# An antibody Fv against an antibiotic biosynthesis monooxygenase

The surface that this Fv covers on its target, an antibiotic biosynthesis monooxygenase from Actinomycetes, runs along a helix, through a proline-containing loop and a short charged segment, and onto neighbouring strands.

Target sequence: MADNAEPLVLINLFSMPKEVVDRFIDGWENSTAAAKDAKGFRGTRLHRSLDPDAEFPVVNIARWDSVEEWQEAVGRYFSAPAKGDRGPVSAKPGLYTVVHVTPDPRESAVHG

Starting Fv: VH: QITLKESGPTLVKPTQTLTLTCTFSGFSLSDDYVIVSWIRQPPGKALEWLASIGPSNVKSYNPSLKSRLTVTKDTSKNQVVLTMTNMDPVDTATYYCARWANGAFFYWGQGTLVTVSS VL: DIQMTQSPSSLSTSVGDRVTITCRASQDISKFLAWYQQKPGKAPKLLIYDASTLQSGVASRFSGSGSGTDFTFTISSLQPEDVATYFCQQDAVTNMTFGQGTKLEIK

Structure prediction before any mutation:
Amino acid sequence: MADNAEPLVLINLFSMPKEVVDRFIDGWENSTAAAKDAKGFRGTRLHRSLDPDAEFPVVNIARWDSVEEWQEAVGRYFSAPAKGDRGPVSAKPGLYTVVHVTPDPRESAVHG
Amino acid sequence: QITLKESGPTLVKPTQTLTLTCTFSGFSLSDDYVIVSWIRQPPGKALEWLASIGPSNVKSYNPSLKSRLTVTKDTSKNQVVLTMTNMDPVDTATYYCARWANGAFFYWGQGTLVTVSS
Amino acid sequence: DIQMTQSPSSLSTSVGDRVTITCRASQDISKFLAWYQQKPGKAPKLLIYDASTLQSGVASRFSGSGSGTDFTFTISSLQPEDVATYFCQQDAVTNMTFGQGTKLEIK
């Protein structure tokens, strides 16, 4: 229990004007480059909504080893010193643990 | 213009619980990635980090003091509250709240001196 | 815990002199080190973060260098308003720690 290094999932919901979406996505790799070296970071996948009017047009899903390591990374790489430093983009990050898995029923299928 | 201000009692008796409030302006706890921390400084001694609270209500504590500390936030009041139990004369210090960003404490309150004596 | 050791503990020198303060970490902290100035009765003021990056609005006579375990803070030409205590701080781990301080005075 205490020594279980179960990966956490970060789900970060981004809201922004429609006209900002493409530039945000294009700049994503550069704006997050230093965070790739953060202790406990296990990769991320950035998602664009298929709905052009979505409240959250962009969602990031990342894996982290621990809450402590994630908060350390937030303070080092993501926390802005003053309001407004991030332009018209706002983020709602949340940390989650896995409570249930339904396996892909087709992963063991035989194609015979 | 970002400001932080500590408030609470300046005199506490041994064994009592200290409660300090940090009230701030120029940023909001509802803004993304905001982290607020408590740091103390005994007279003539080094600064000591106590606790931090940040996004998703994630809290961290100085391991040597963690059993005595609780940090909470009230987003609607733009406040962070530190509670420290079982106060002792060695806990006499100036207590600061500060905004942690880019790996450093960029904005500090003016501090409040808390004296613990009978 | 990462111990931060500053040297010297106090320093008395003249206006215009070059001032050097060192900070040593008990283990490798990369460049994750900040320097603060604290005047009597006041809160610390951030001068330098990431070992060498000067905070906005801070005079250019202040500088920092180093990585790993050995770090240096320099005032190129001491001014009367620089009388203060100076602290280093590591943020390599969540349990952030500070140096004990260097008290700087003018002769």
């Amino acid at each position: 229990m205490a020594d279980n290094a179960e990966p956490l999932v970060l789900i970060n919901l981004f809201s922004m004007p429609k006209e900002v979406v493409d530039r945000f996505i294009d700049g994503w790799e550069n704006s997050t480059a230093a965070a790739k070296d953060a202790k406990g970071f296990r990769g991320t996948r950035l998602h664009r909504s298929l709905d052009p009017d979505a409240e959250f047009p962009v969602v990031n899903i990342a894996r982290w080893d621990s809450v402590e390591e994630w908060q350390e990374a937030v303070g080092r790489y993501f926390s802005a010193p003053a309001k407004g430093d991030r332009g018209p983009v706002s983020a709602k990050p949340g940390l989650y643990t896995v409570v249930h898995v339904t396996p892909d029923p087709r992963e063991s299928a035989v194609h015979g | 213009q970002i400001t932080l201000k500590e408030s609470g009692p300046t005199l506490v008796k041994p064994t009592q619980t200290l409660t300090l409030t940090c009230t701030f302006s120029g940023f909001s706890l509802s803004d993304d990635y905001v982290i607020v921390s408590w740091i103390r400084q005994p007279p003539g001694k080094a600064l000591e980090w106590l606790a931090s609270i940040g996004p998703s209500n994630v809290k961290s504590y100085n391991p040597s003091l963690k059993s005595r500390l609780t940090v909470t936030k009230d987003t609607s009041k733009n406040q962070v509250v530190l509670t420290m139990t079982n106060m002792d004369p060695v806990d006499t210090a100036t207590y600061y709240c500060a905004r942690w960003a880019n790996g450093a404490f960029f904005y500090w309150g003016q501090g409040t001196l808390v004296t613990v004596s009978s | 815990d990462i111990q931060m050791t500053q040297s010297p503990s106090s320093l008395s020198t003249s206006v215009g002199d070059r001032v050097t303060i060192t900070c040593r970490a008990s283990q490798d902290i990369s460049k994750f080190l900040a320097w603060y100035q604290q005047k009597p009765g006041k809160a610390p003021k951030l001068l330098i973060y990431d070992a060498s990056t000067l905070q906005s609005g801070v005079a250019s006579r202040f500088s920092g260098s180093g990585s790993g375990t050995d770090f240096t803070f320099t005032i190129s030409s001491l001014q009367p308003e620089d009388v203060a205590t100076y602290f280093c701080q590591q943020d390599a781990v969540t349990n952030m720690t500070f140096g004990q301080g260097t008290k700087l005075e003018i002769k």

Binder residues carry the label VH or VL, and unlabelled residues belong to the target. Numbering is sequential along each chain and follows no antibody scheme. Structures and outcomes alike are computed, with nothing measured in the laboratory. Each mutant is made from and compared with the working design, the best so far, beginning with the starting Fv.

## The helix from V67 to F78 and its surroundings

The mutant combining VH K59N and VH N102V is probably a worse binder. Originally, VH K59 only grazes Q71, while VH N102 in CDR-H3 forms a main-chain hydrogen bond with G75. A β-branched valine might distort that backbone, but the mutant cannot be placed reliably on the target, and neither edit can be singled out.

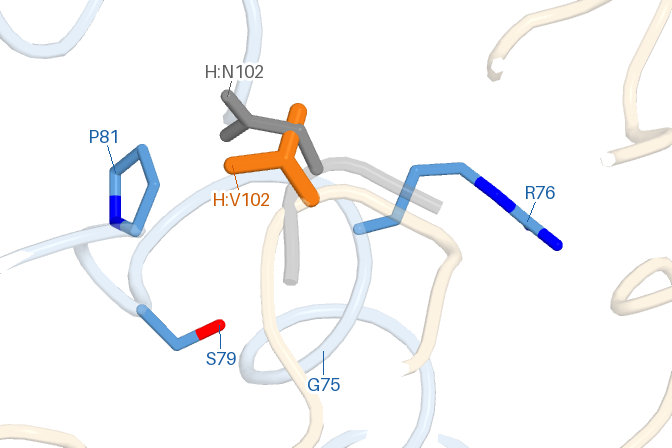
VH N102V near G75, R76, S79 and P81, with the old side chain gray, the new one orange and target residues blue. These views use one predicted model apiece and draw its polar contacts as dashes; the text counts only contacts that most of the models share.

With VH S56F and VH N102H, predicted affinity is lower than that of the working design. VH S56 hydrogen-bonds to the P93 backbone and rests against G94. Phenylalanine has no hydroxyl and may be too bulky there, while histidine could disturb the bond to G75. No dependable complex emerges to distinguish these possibilities.

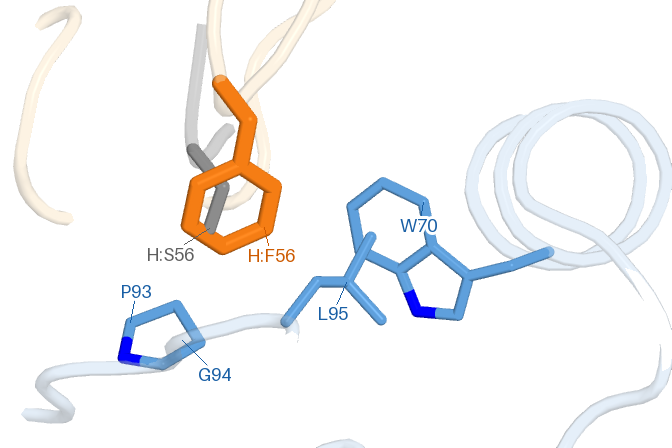
VH S56F beside W70, P93, G94 and L95.

VH Y33F with VH Y107Q is expected to weaken binding. VH Y33 lies among V74, F78, S79 and P93 and hydrogen-bonds to N12, and VH Y107 covers P81. The edits remove a hydroxyl from one site and an aromatic ring from the other. Either loss could matter, and the mutant's binding geometry is uncertain.

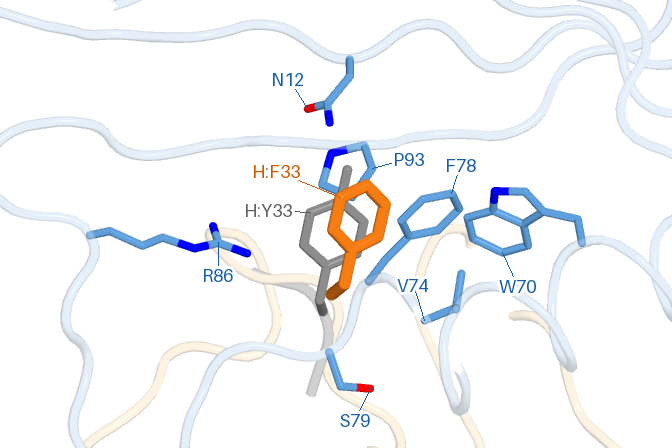
VH Y33F among N12, V74, F78, S79 and P93.

After VH I35V and VH S52Y, the computed affinity is lower. VH I35 touches V74, and VH S52 scarcely reaches Q71. Valine shortens a hydrophobic side chain, whereas tyrosine may crowd the base of CDR-H2. Both explanations are tentative because the mutant has no well-defined placement.

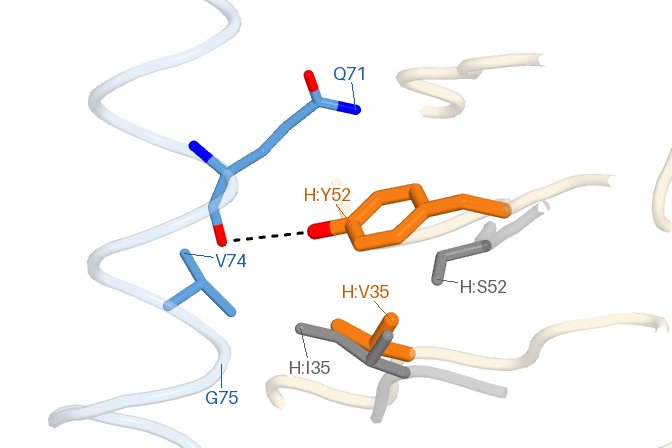
VH I35V and VH S52Y near Q71, V74 and G75.

VH V58Y with VL D91G likely leaves complex formation about the same, according to the prediction. The tyrosine keeps valine's contacts with V67 and Q71 but not W70. The backbone hydrogen bond from VL D91 to R76 fades to a marginal contact, and VH P55 leaves V74. These changes appear tolerable together, but the starting Fv remains the working design.

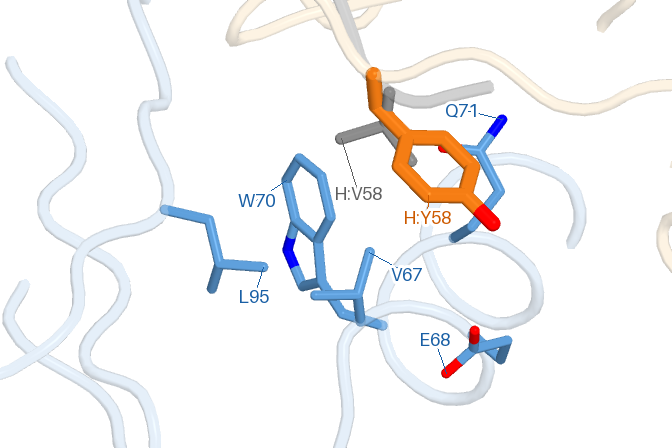
VH V58Y beside V67, W70 and Q71.

For binding to the target, VH G54F with VH N102K is predicted to be highly beneficial. Where glycine hardly meets Q71, VH F54 lays a ring against it, plausibly filling vacant space beside the helix. VH K102 keeps the main-chain bond to G75, adds one to S79 and touches P81. Nearby, VH I35 gains contact with S79 and VH A101 with A80. This comparison cannot divide the credit, and both edits enter the working design.

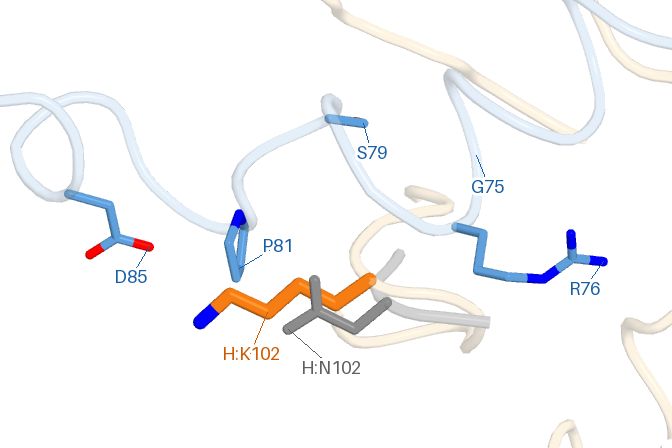
VH N102K near G75, S79, P81 and D85.

## The strand from S90 to L95 and the P81 loop

The mutant carrying VH D32G and VH V36L is probably a better binder. In the working design, VH D32 touches S90 and hydrogen-bonds to the A91 backbone. Glycine bonds to A91 through its own main chain, perhaps allowing a closer approach. VH S56 gains packing and a hydrogen bond at L95, and VH Y33 trades its N12 bond for contact with L10. VH position 36 makes no consistent target contact with either side chain, though it could act indirectly. Both edits are kept.

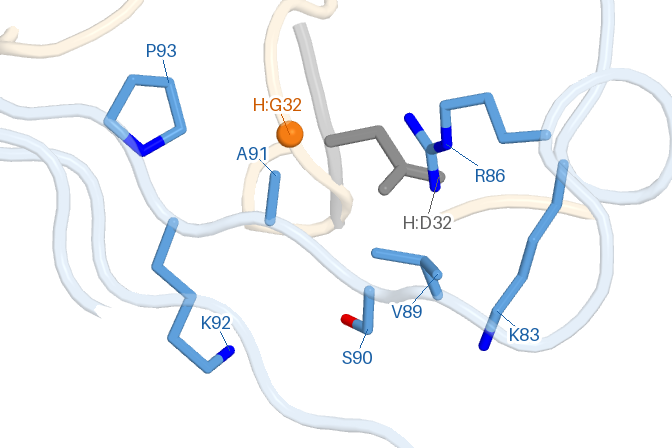
VH D32G beside R86, S90, A91 and K92.

With VH P55Q, predicted affinity is far lower than that of the working design. Proline sits against W70 and P93, but glutamine retains only P93, and the adjacent VH S56 loses its hold on G94 and L95. The rigid proline ring probably both supplies a nonpolar surface and shapes CDR-H2 to meet the strand.

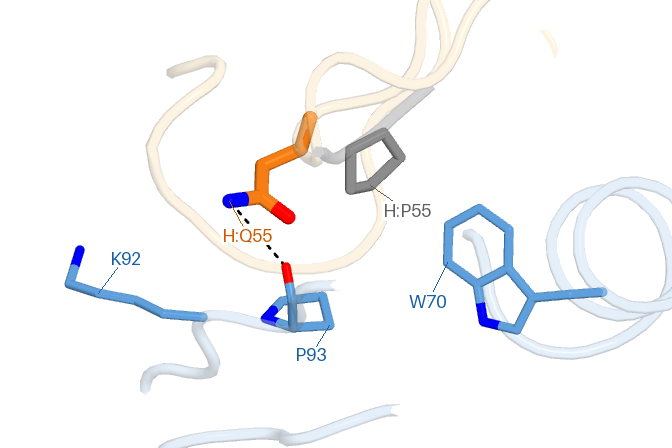
VH P55Q near W70, K92 and P93.

VH S30G with VH Y107E is expected to weaken binding. VH position 30 only brushes A91 and K92, before and after. VH Y107, however, lies against P81 and hydrogen-bonds to its backbone, and glutamate does neither. VH Y33 also loses its backbone bond to S79. Aromatic rings pair well with proline, making the lost tyrosine the likelier cause, although the edits are not separated.

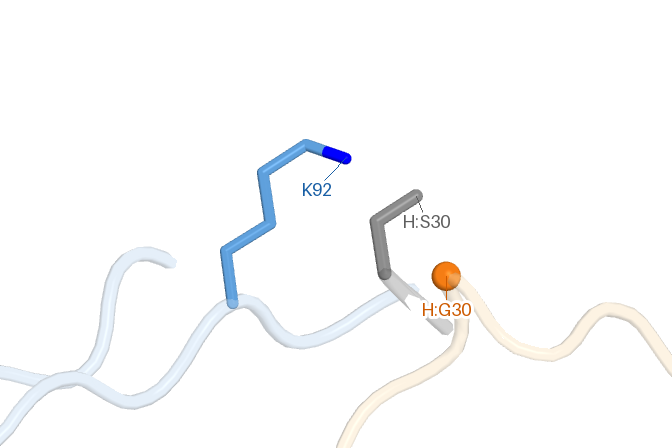
VH S30G beside K92.

After VH K102R and VL F32H, the modelled affinity is about the same, and neither edit is kept. Arginine reproduces lysine's main-chain bonds to G75 and S79 and its contact with P81, none of which needs a particular charged tip. VL H32 lies against R76 as phenylalanine does and adds a hydrogen bond, with no evident net benefit.

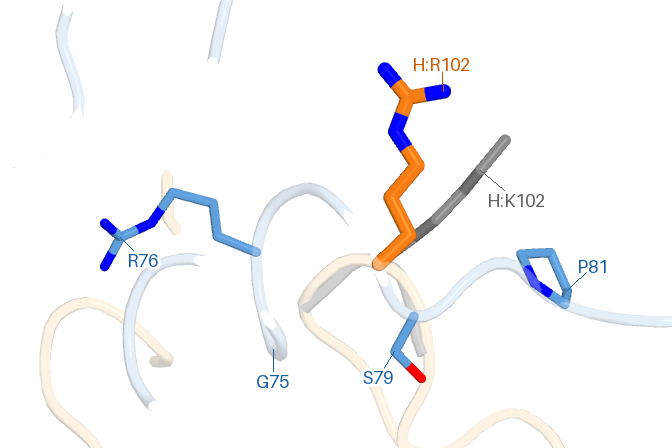
VH K102R near G75, R76, S79 and P81.

VH G32F with VH I35L is predicted to strongly disfavor complex formation. VH G32 bonds to A91 backbone to backbone, an arrangement that a phenyl ring could obstruct. Leucine moves the branch point of the side chain facing V74. The mutant yields no trustworthy arrangement in which to check either idea.

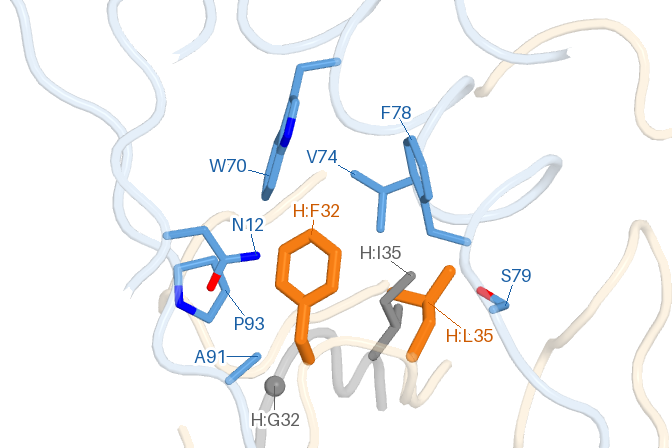
VH G32F and VH I35L with V74, F78, A91 and P93.

## The W70 patch and the charged segment at K83

For binding to the target, VH F54Y is predicted to be beneficial, and it joins the working design. Both rings contact W70, Q71 and V74, so local contacts do not explain the gain. Farther away, VH D31 acquires a salt bridge to R86 and contacts with S90 and A91, while VH K59 and VL T94 lose contacts with the helix. The hydroxyl may subtly change how the Fv sits.

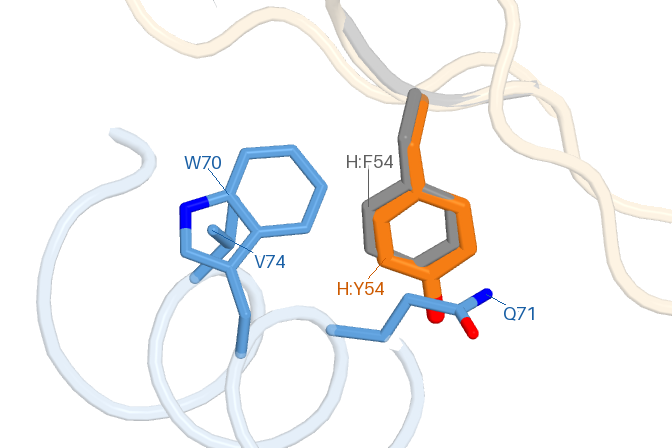
VH F54Y against W70, Q71 and V74.

The mutant with VH D31S and VH I35M is probably a much worse binder. VH D31 forms salt bridges with K83 and R86 and hydrogen bonds with S90 and the A91 backbone, and neutral serine cannot replace its charge. Methionine puts a longer, more flexible chain where VH I35 meets V74 and S79. With no reliable model of the complex, the share of each edit is unknown.

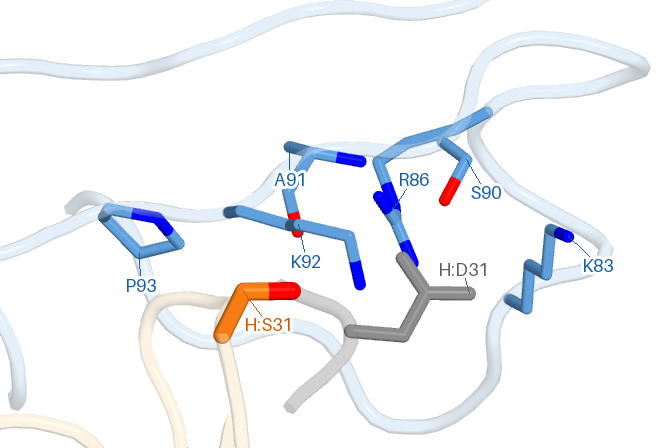
VH D31S, laid onto the working design's pose, near K83, R86, S90 and A91.

With VH D31E and VH G103Q, computed affinity falls far below that of the working design. Glutamate keeps the charge yet loses the salt bridges and only skims A91, suggesting that side-chain length matters too. Glutamine loses glycine's faint contact with G75, and the adjacent VH K102 leaves P81, so a disturbed CDR-H3 may also contribute.

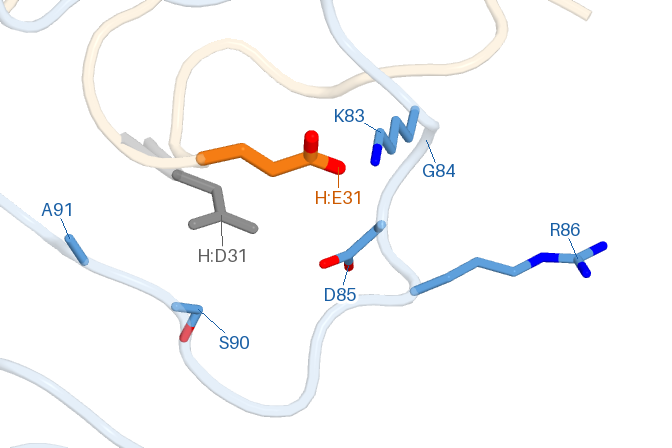
VH D31E near K83, R86, S90 and A91.

VH Y54G is expected to weaken binding greatly. The ring's packing against W70, Q71 and V74 shrinks to a slight touch on Q71, and VH D31 loses its salt bridge to K83. Because this edit stands alone, it shows that the side chain matters in its own right, probably as a support spanning the helix.

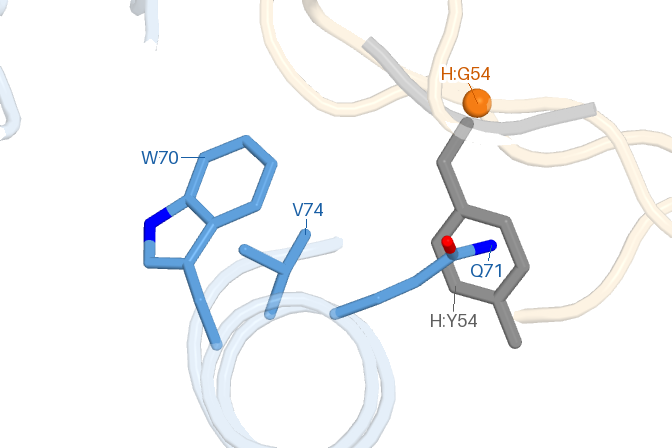
VH Y54G beside W70, Q71 and V74.

## The loop from S79 to A82

After VH A101S, the predicted affinity is lower. Alanine nestles against S79, A80 and P81. Serine keeps the P81 contact and hydrogen-bonds to the A80 backbone, but VH Y107 lets go of P81 and VH D31 loses its salt bridge to K83. The new polar bond apparently does not repay those losses.

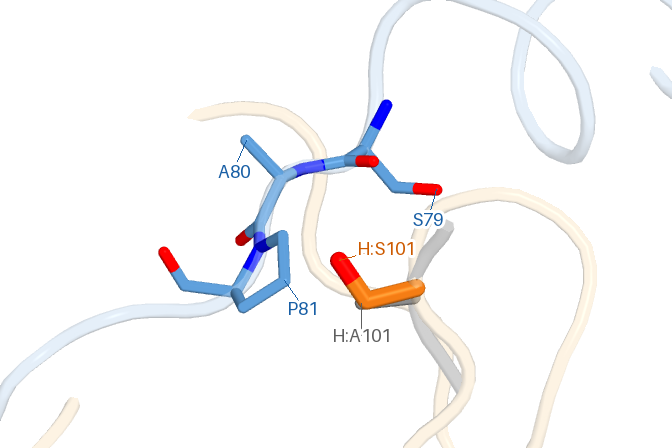
VH A101S beside S79, A80 and P81.

VH Y33F with VH F106P is predicted to strongly disfavor complex formation. VH Y33 now contacts W70, V74, F78, S79 and P93, and VH F106 touches P81. Phenylalanine keeps the first ring without its hydroxyl, whereas proline removes the second and may bend CDR-H3. The mutant's position on the target is unresolved, and neither edit is tested alone.

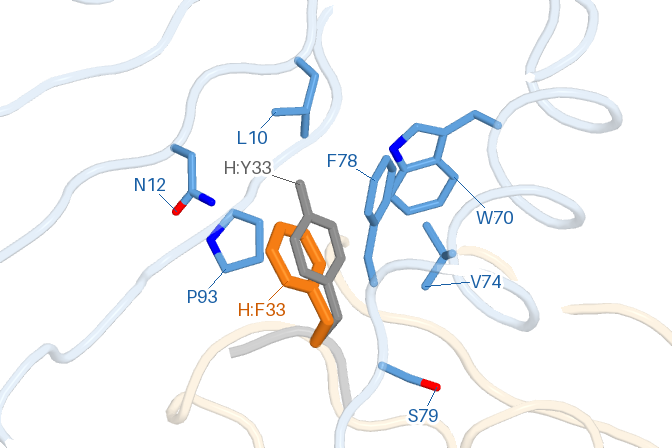
VH Y33F, laid onto the working design's pose, among W70, V74, F78, S79 and P93.

## The interface as a whole

The best design of the series carries VH D32G, V36L, G54Y and N102K, with VL unchanged. Its interface is modelled with confidence, and it is predicted to bind far better than the start.

Final Fv: VH: QITLKESGPTLVKPTQTLTLTCTFSGFSLSDGYVILSWIRQPPGKALEWLASIYPSNVKSYNPSLKSRLTVTKDTSKNQVVLTMTNMDPVDTATYYCARWAKGAFFYWGQGTLVTVSS VL: DIQMTQSPSSLSTSVGDRVTITCRASQDISKFLAWYQQKPGKAPKLLIYDASTLQSGVASRFSGSGSGTDFTFTISSLQPEDVATYFCQQDAVTNMTFGQGTKLEIK

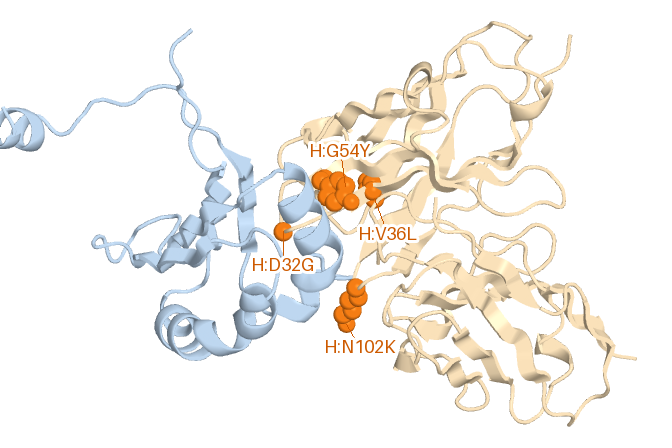
The final complex, with the target pale blue, the binder pale orange and side chains that differ from the start as orange spheres.

On the helix, the predictions favor an aromatic ring at VH 54 across W70, Q71 and V74, with tyrosine ahead of phenylalanine. Beside it, they favor proline at VH 55, which appears to hold VH S56 against G94 and L95. At the S79 to P81 loop, they prefer nonpolar alanine to serine at VH 101. These preferences are the clearest because they rest on single edits.

Paired edits suggest the rest. The favored design offers a short acidic side chain at VH 31 to K83 and R86, glycine at VH 32 to the A91 backbone, and VH Y33 and VH I35 to the surface around V74. Aromatic rings at VH 106 and VH 107 meet P81, as does lysine or arginine at VH 102. VH 58, VL 32 and VL 91 appear more permissive.

The predictions argue against stripping the rings from the helix or from P81 and, less certainly, against bulky residues at VH 32, VH 52, VH 56 and VH 103. Even conservative replacements at VH 31, VH 33 and VH 35 occur only in poorer mutants, and an added hydrogen bond is no assurance of better predicted binding.